# Side-chain edits in a minibinder for a MarR-type protein

The target is the HTH marR-type domain-containing protein from Levilactobacillus.

Target sequence: MVKHEQLQELTRIYGLVTQCYNQPLAELSLNLPQCQLLTYVAGEELSVAQAAQKLGFSATRTSNLVVDLCKRGYLSQRVATKDRRRRYLTLTVLGQKKLDLIQKKLPATLDATLQQLQRAGE

Starting minibinder sequence: SLLVKAFEFFKLAAEGKVEEARSVYKEIRELAEKRYKEKGALEIYLYPFAEFAGGPVRKVVEELIKEAEQ

Backbone model:
Amino acid sequence: MVKHEQLQELTRIYGLVTQCYNQPLAELSLNLPQCQLLTYVAGEELSVAQAAQKLGFSATRTSNLVVDLCKRGYLSQRVATKDRRRRYLTLTVLGQKKLDLIQKKLPATLDATLQQLQRAGE
Amino acid sequence: SLLVKAFEFFKLAAEGKVEEARSVYKEIRELAEKRYKEKGALEIYLYPFAEFAGGPVRKVVEELIKEAEQ
């Protein structure tokens, strides 16, 4: 059972981790769900339904993310070889470059958070 | 403090410094279990990173979780 003190610390850590990602994502005009979707697609070809399951979103919400990222040139849809009515998501070269930039910026935002915590006497 | 060490771990993992990250992970585990006097207290400090992790960080966190389950 999670104690009250543990729940408070968990909530604080989630806020700080989210903050570390939000700055580099905002610089690239991305949000966290968009980054997660790009990350999942980079690891394997997924249908929209499979991506929705990984994100924990509805099919409609996921489809809207996919349309946006395709429009921006980060994702592409391809037709399945065995079932031409099925579509799978693939990461474009530009999409991969955006993911690489986020990962390069992450150590700096983590270091900034560490410095803030140390200055606060944590 | 455990909060500072958690972010140190996350930074080392993001930098790909796997062995240094592993050393900090063990320190966090020992301190958290002592502070809360129960096993599993580590999850409070590391699982938020795993939820958002990608690339090098995700790989290090996944490896350490898998080792702990053995």

All structures and binding effects here are computed rather than measured, so they may be mistaken.

## Helix 3, the N-terminus and helix 2

Candidate 1. Binder Y45, in helix 3, hydrogen-bonds to target E9 and rests against E9 and I13. If the starting design, the first parent, acquires Y45D, which way does predicted binding move?

Result: Probably nowhere, and the parent stays. D45 meets target L10 and Y14, with a backbone hydrogen bond to Y14. Helix 1 gains contacts with target E9, I13 and V17 while others lapse, so a rearrangement may compensate for the missing ring.

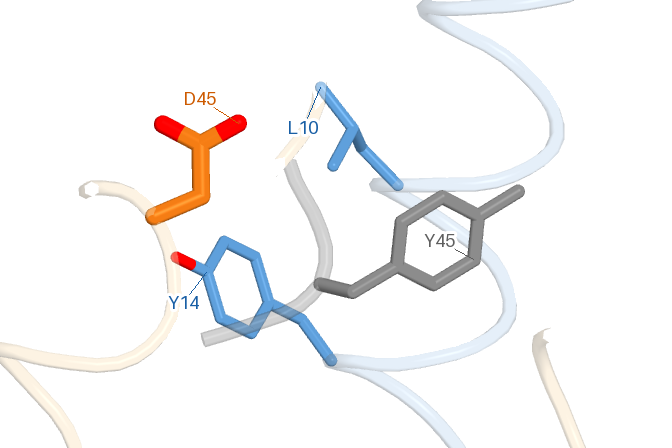
Y45D near target L10 and Y14, with the old binder laid onto the new pose, the old side chain gray, the new one orange and target residues blue. Throughout, dashed lines are the polar contacts of just the one model drawn; some don't hold up in repeat predictions, and the text doesn't count them.

Candidate 2. Binder S1, at the N-terminus, only grazes target E122. Is S1Y a neutral change for predicted binding?

Result: No, it is predicted to be detrimental, and S1 stays. The complex cannot be modelled with confidence, so there are no reliable contacts to explain the loss.

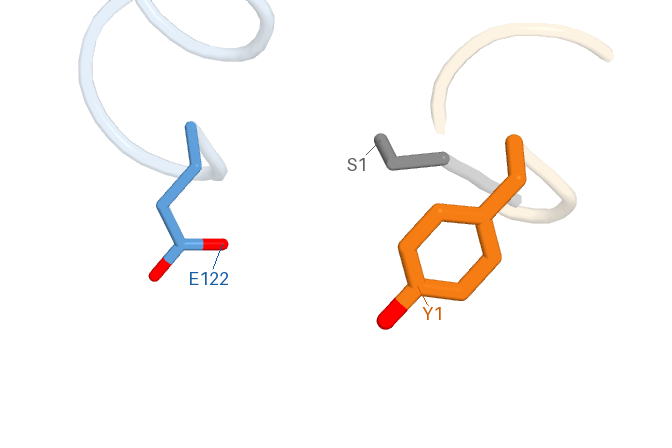
S1Y beside target E122.

Candidate 3. Binder E51, in helix 3, lies just within reach of target Y14 and Q36. Is E51D expected to be affinity-enhancing, affinity-reducing or neutral?

Result: Neutral in the prediction, so it is not kept. D51 hydrogen-bonds to target Y14. That bond may merely replace one made with water, bringing little net gain.

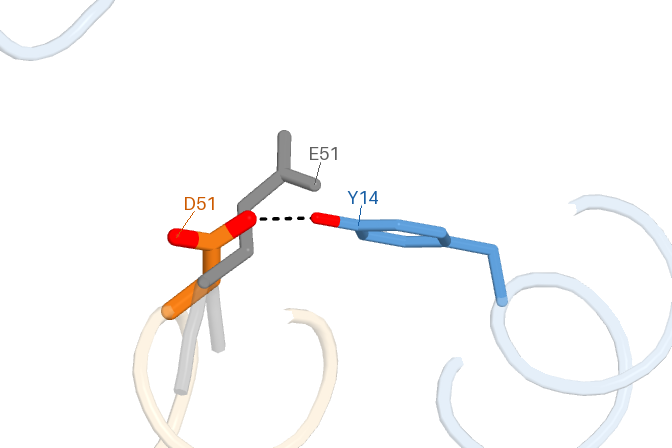
E51D beside target Y14.

Candidate 4. Binder P48, in helix 3, sits against target L10, I13 and Y14. Suppose the parent takes on P48I: where does modelled binding go?

Result: It most likely stays flat, and the parent is unchanged. I48 holds no lasting contact with the target, and contacts elsewhere are both gained and lost. Isoleucine usually suits a helix better than proline does, but any such benefit may be cancelled by the lost packing.

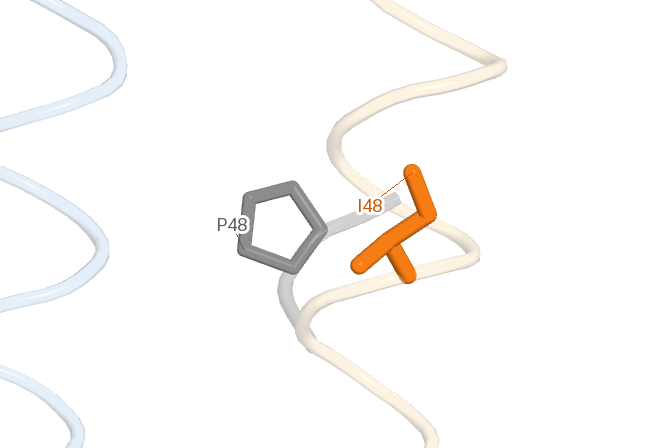
P48I, with the old binder laid onto the new pose and no target residue near enough to draw.

Candidate 5. Binder R35, in helix 2, forms salt bridges with target E5 and E9. Is R35N neutral as far as computed binding goes?

Result: Yes, it computes as about neutral, and R35 remains. N35 has no stable partner on the target, and binder Y45 loses its hydrogen bond to target E9. These polar links seem to add little, perhaps because water competes for them.

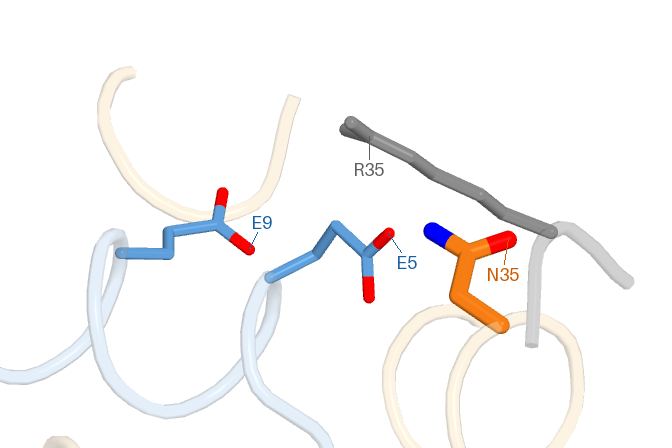
R35N with target E5 and E9.

## Where binder helices 1 and 3 meet the target

Candidate 6. Binder V4, early in helix 1, touches target L114 and E122. Does the prediction class V4A as affinity-enhancing, affinity-reducing or neutral?

Result: Affinity-reducing, by prediction, and the edit is dropped. No dependable bound arrangement emerges. A lone methyl group may be too short to reach this end of the target, though there are no contacts to confirm that.

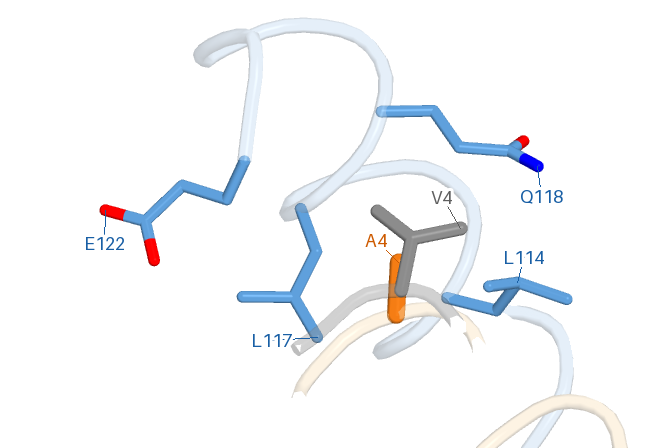
V4A among target L114, L117, Q118 and E122.

Candidate 7. Binder P48 still lies against target L10, I13 and Y14. If the parent acquires P48L, in which direction is binding expected to move?

Result: Upward, most likely, and this candidate becomes the parent. L48 contacts target I13 and Y14. Binder L2, L3 and A6 newly reach target E9, E122 and I13 respectively, while a few contacts go, including the salt bridge to target E5. Isoleucine brings no gain here, so shape probably matters: leucine branches farther from the backbone, which suits a helix and may help it reach this hydrophobic patch.

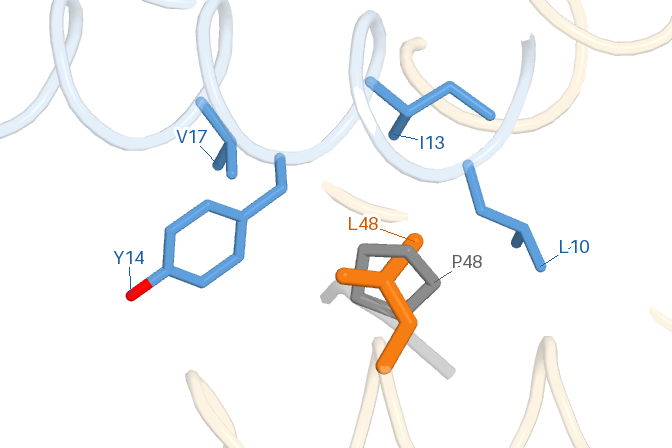
P48L facing target L10, I13, Y14 and V17.

Candidate 8. In this parent, binder Y45 hydrogen-bonds to target E9 and leans on L10 and I13. Does Y45K leave predicted binding unchanged?

Result: No, predicted binding weakens, and Y45 stays. K45 forms a salt bridge with target E9 and touches Q6 and L10, but leaves I13. Elsewhere, binder R58 comes close to the like-charged target K54. The new ion pair apparently cannot offset that repulsion and the loss of the ring.

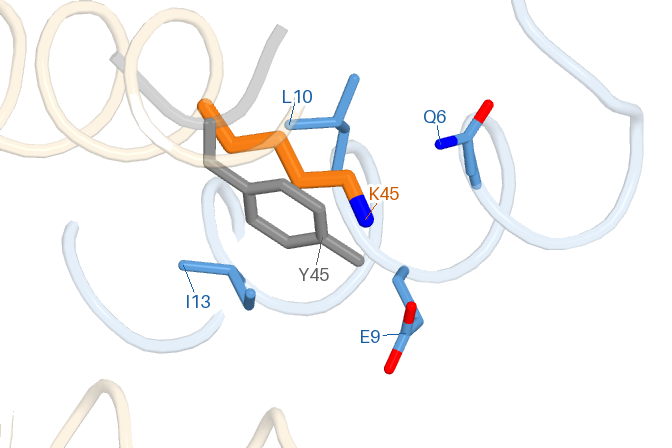
Y45K with target Q6, E9, L10 and I13.

Candidate 9. Binder A14, late in helix 1, touches target P107. How is A14I classed in the prediction: affinity-enhancing, affinity-reducing or neutral?

Result: Strongly affinity-reducing, as computed, so it is discarded. I14 reaches target L106 as well as P107, but binder L3 loses target E122 and binder Y45 loses its hydrogen bond to target E9. Isoleucine may be too bulky here, shifting the binder enough to disturb distant contacts.

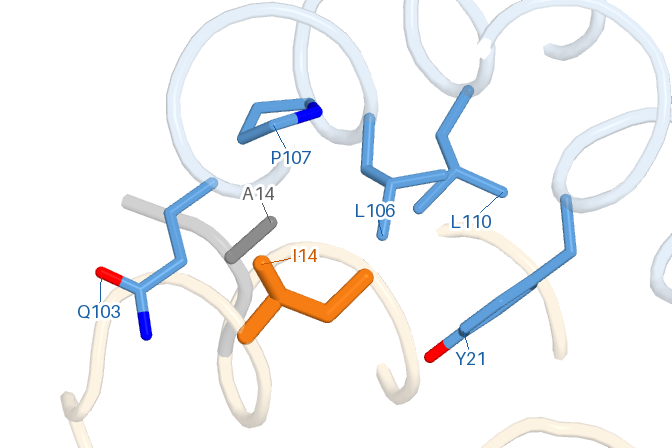
A14I among target Y21, Q103, L106, P107 and L110.

## The helix 1 face and the patch around target I13

Candidate 10. Binder A6, in helix 1, contacts target I13. Were the parent to carry A6L, which way would modelled binding shift?

Result: Most likely upward, and the new parent carries both P48L and A6L. L6 still meets target I13. Binder L48 and F49 gain contact with target V17, and F49 also with target L110, while some outlying contacts fade. The larger side chain may help settle both helices against the target's hydrophobic surface.

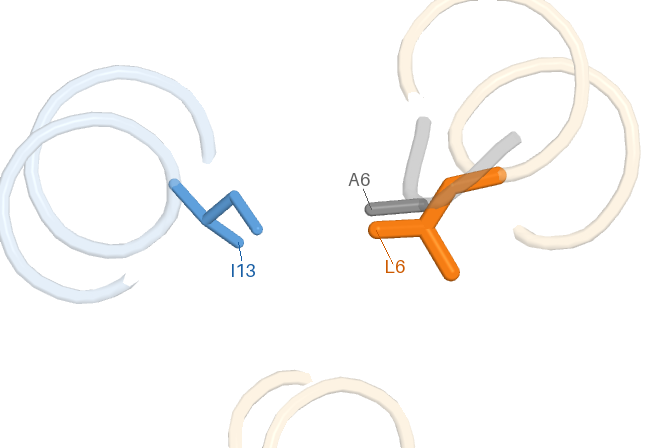
A6L beside target I13.

Candidate 11. Binder E8, in helix 1, lies against target L114. Is E8R a neutral edit where predicted binding is concerned?

Result: No, it is modelled as detrimental, and E8 stays. R8 touches the same target L114, while binder I44, L48 and F52 lose target L10, V17 and T18 respectively. Other contacts appear, so the cause is unclear. The reversed charge may be unwelcome one helical turn from binder K11.

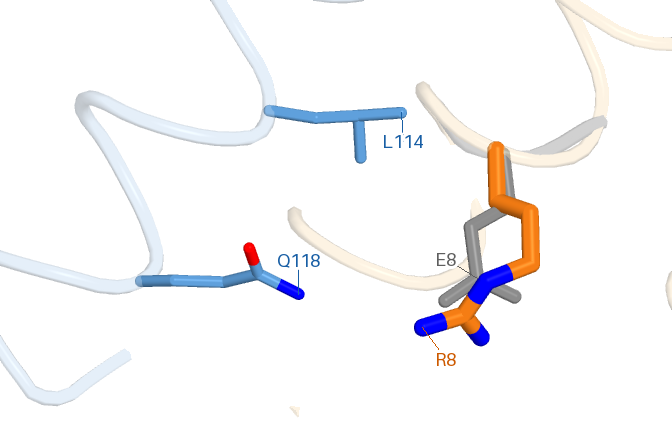
E8R near target L114 and Q118.

Candidate 12. Binder Y45 now covers target E9, L10 and I13 and hydrogen-bonds to E9. Is Y45N predicted to enhance affinity, reduce it or leave it alone?

Result: Predicted affinity falls sharply, and the parent stands. N45 keeps only target I13, and binder L3, F7 and I44 lose target I13, V17 and L10 respectively. The short amide probably leaves this patch poorly covered. Similarly sized aspartate is tolerated in the starting design, so reliance on tyrosine may depend on the parent and its freedom to rearrange.

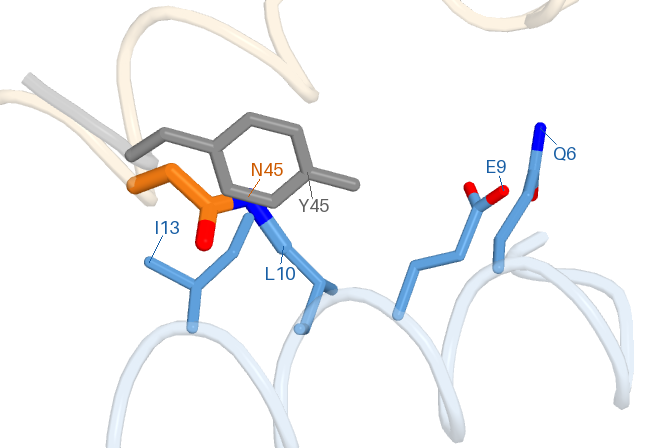
Y45N with target Q6, E9, L10 and I13.

Candidate 13. Binder F7, in the middle of helix 1, nestles among target L16, V17, L110, T113, L114 and L117. If the parent acquires F7T, where does computed binding head?

Result: Steeply downward, most likely, and F7 is retained. The binder can no longer be placed on the target with confidence. The ring spans two target helices in the parent, and small, polar threonine presumably cannot fill that hydrophobic space.

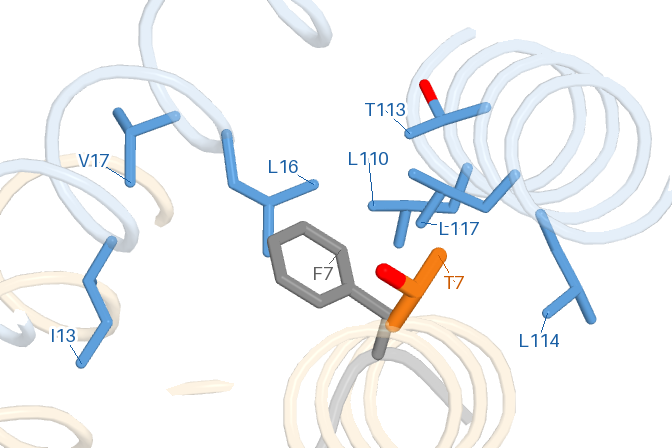
F7T among target I13, L16, V17, L110, T113, L114 and L117.

Candidate 14. Binder V4 now rests against target Q118 and E122. Is V4R neutral for modelled binding?

Result: Yes, it is predicted to be neutral, and it is not carried forward. R4 keeps both contacts and hydrogen-bonds to the backbone of target E122, while binder S1 loses its own bond there. Taken with V4A, this suggests that the position needs some reach but accepts varied chemistry.

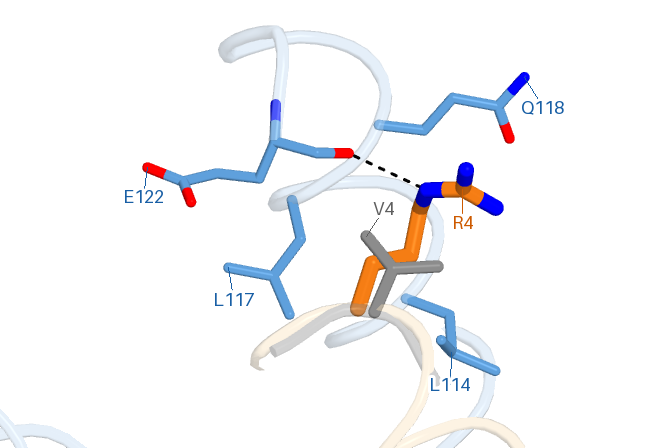
V4R among target L114, L117, Q118 and E122.

## The surfaces around target Y21 and P107

Candidate 15. Binder F52, in helix 3, contacts target Y14, V17, T18, Y21, L32 and Q36, with a backbone hydrogen bond to Y21. Which predicted class fits F52S: affinity-enhancing, affinity-reducing or neutral?

Result: Affinity-reducing by a large predicted margin, so F52 stays. S52 touches only target Y21, and binder L48 loses target V17. Serine probably leaves a largely hydrophobic pocket empty, which a new contact between binder R58 and target Y40 does not make up for.

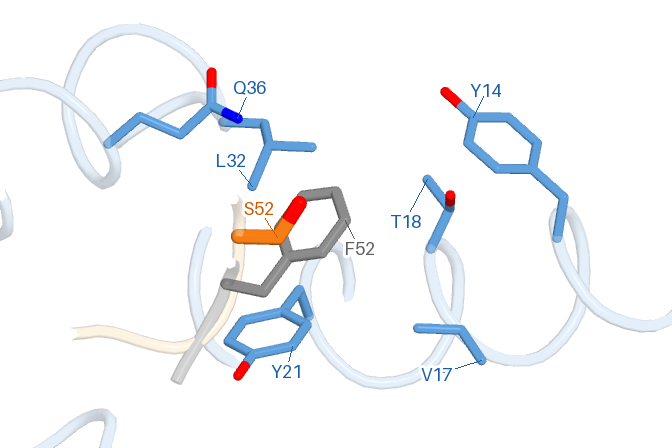
F52S among target Y14, V17, T18, Y21, L32 and Q36.

Candidate 16. Binder A14 still sits against target P107. Suppose the parent takes on A14V: which way does predicted binding move?

Result: Upward, most likely, and the edit is kept. V14 contacts target L106 and P107 and makes a backbone hydrogen bond to Q103. Binder F7, K11 and A41 gain target I13, P107 and Q6 respectively, while a few contacts lapse, including that of binder L6 with target I13. Valine may fill a space that isoleucine overfills, although the two edits are made in different parents.

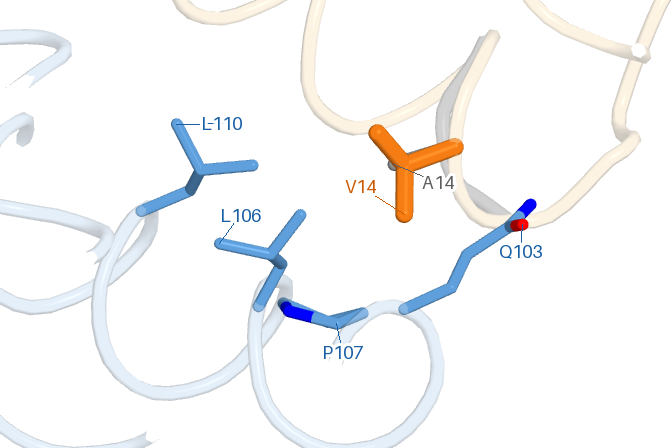
A14V with target Q103, L106, P107 and L110.

## The interface as a whole

The best design of the series is candidate 16, which carries A6L, A14V and P48L. Its predicted binding is far better than that of the starting design, and its interface is modelled with confidence.

Its sequence: SLLVKLFEFFKLAVEGKVEEARSVYKEIRELAEKRYKEKGALEIYLYLFAEFAGGPVRKVVEELIKEAEQ

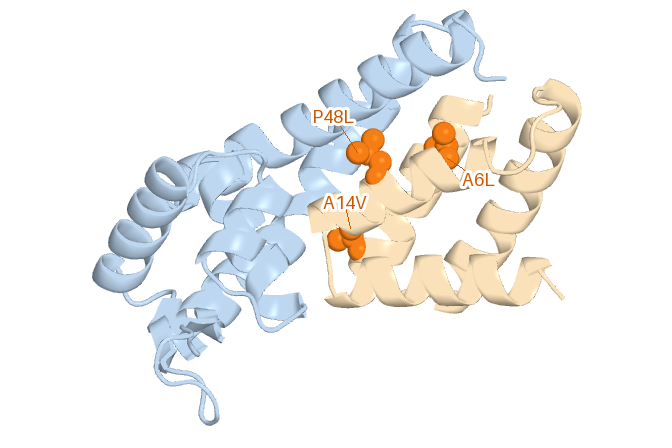
The whole final complex, with the target pale blue, the binder pale orange and the side chains that differ from the start as orange spheres.

The predictions favor a binder that covers the target's hydrophobic helical surface with two aromatic anchors. Binder F7 lies between the target helix bearing L16 and V17 and the one bearing L110 and L114, while binder F52 sits among target Y14, V17, Y21 and L32. In parents carrying L48, they also favor tyrosine at binder position 45, where it both covers target L10 and I13 and hydrogen-bonds to E9.

Around these rings, the predictions favor closely fitted aliphatic side chains: leucine at binder positions 6 and 48, and valine at 14, facing target L106 and P107. Hydrophobicity alone is not enough, since isoleucine gains nothing at 48 and costs heavily at 14. Binder position 4 accepts valine or arginine, and the polar edits at 35 and 51 make little difference.

What the predictions disfavor most, along with isoleucine at 14, is a small polar residue replacing binder F7 or F52, or asparagine at 45. Lysine at 45, alanine at 4, tyrosine at 1 and arginine at 8 are also best avoided. On this target, a new hydrogen bond or salt bridge appears to be worth less than well-fitted hydrophobic packing.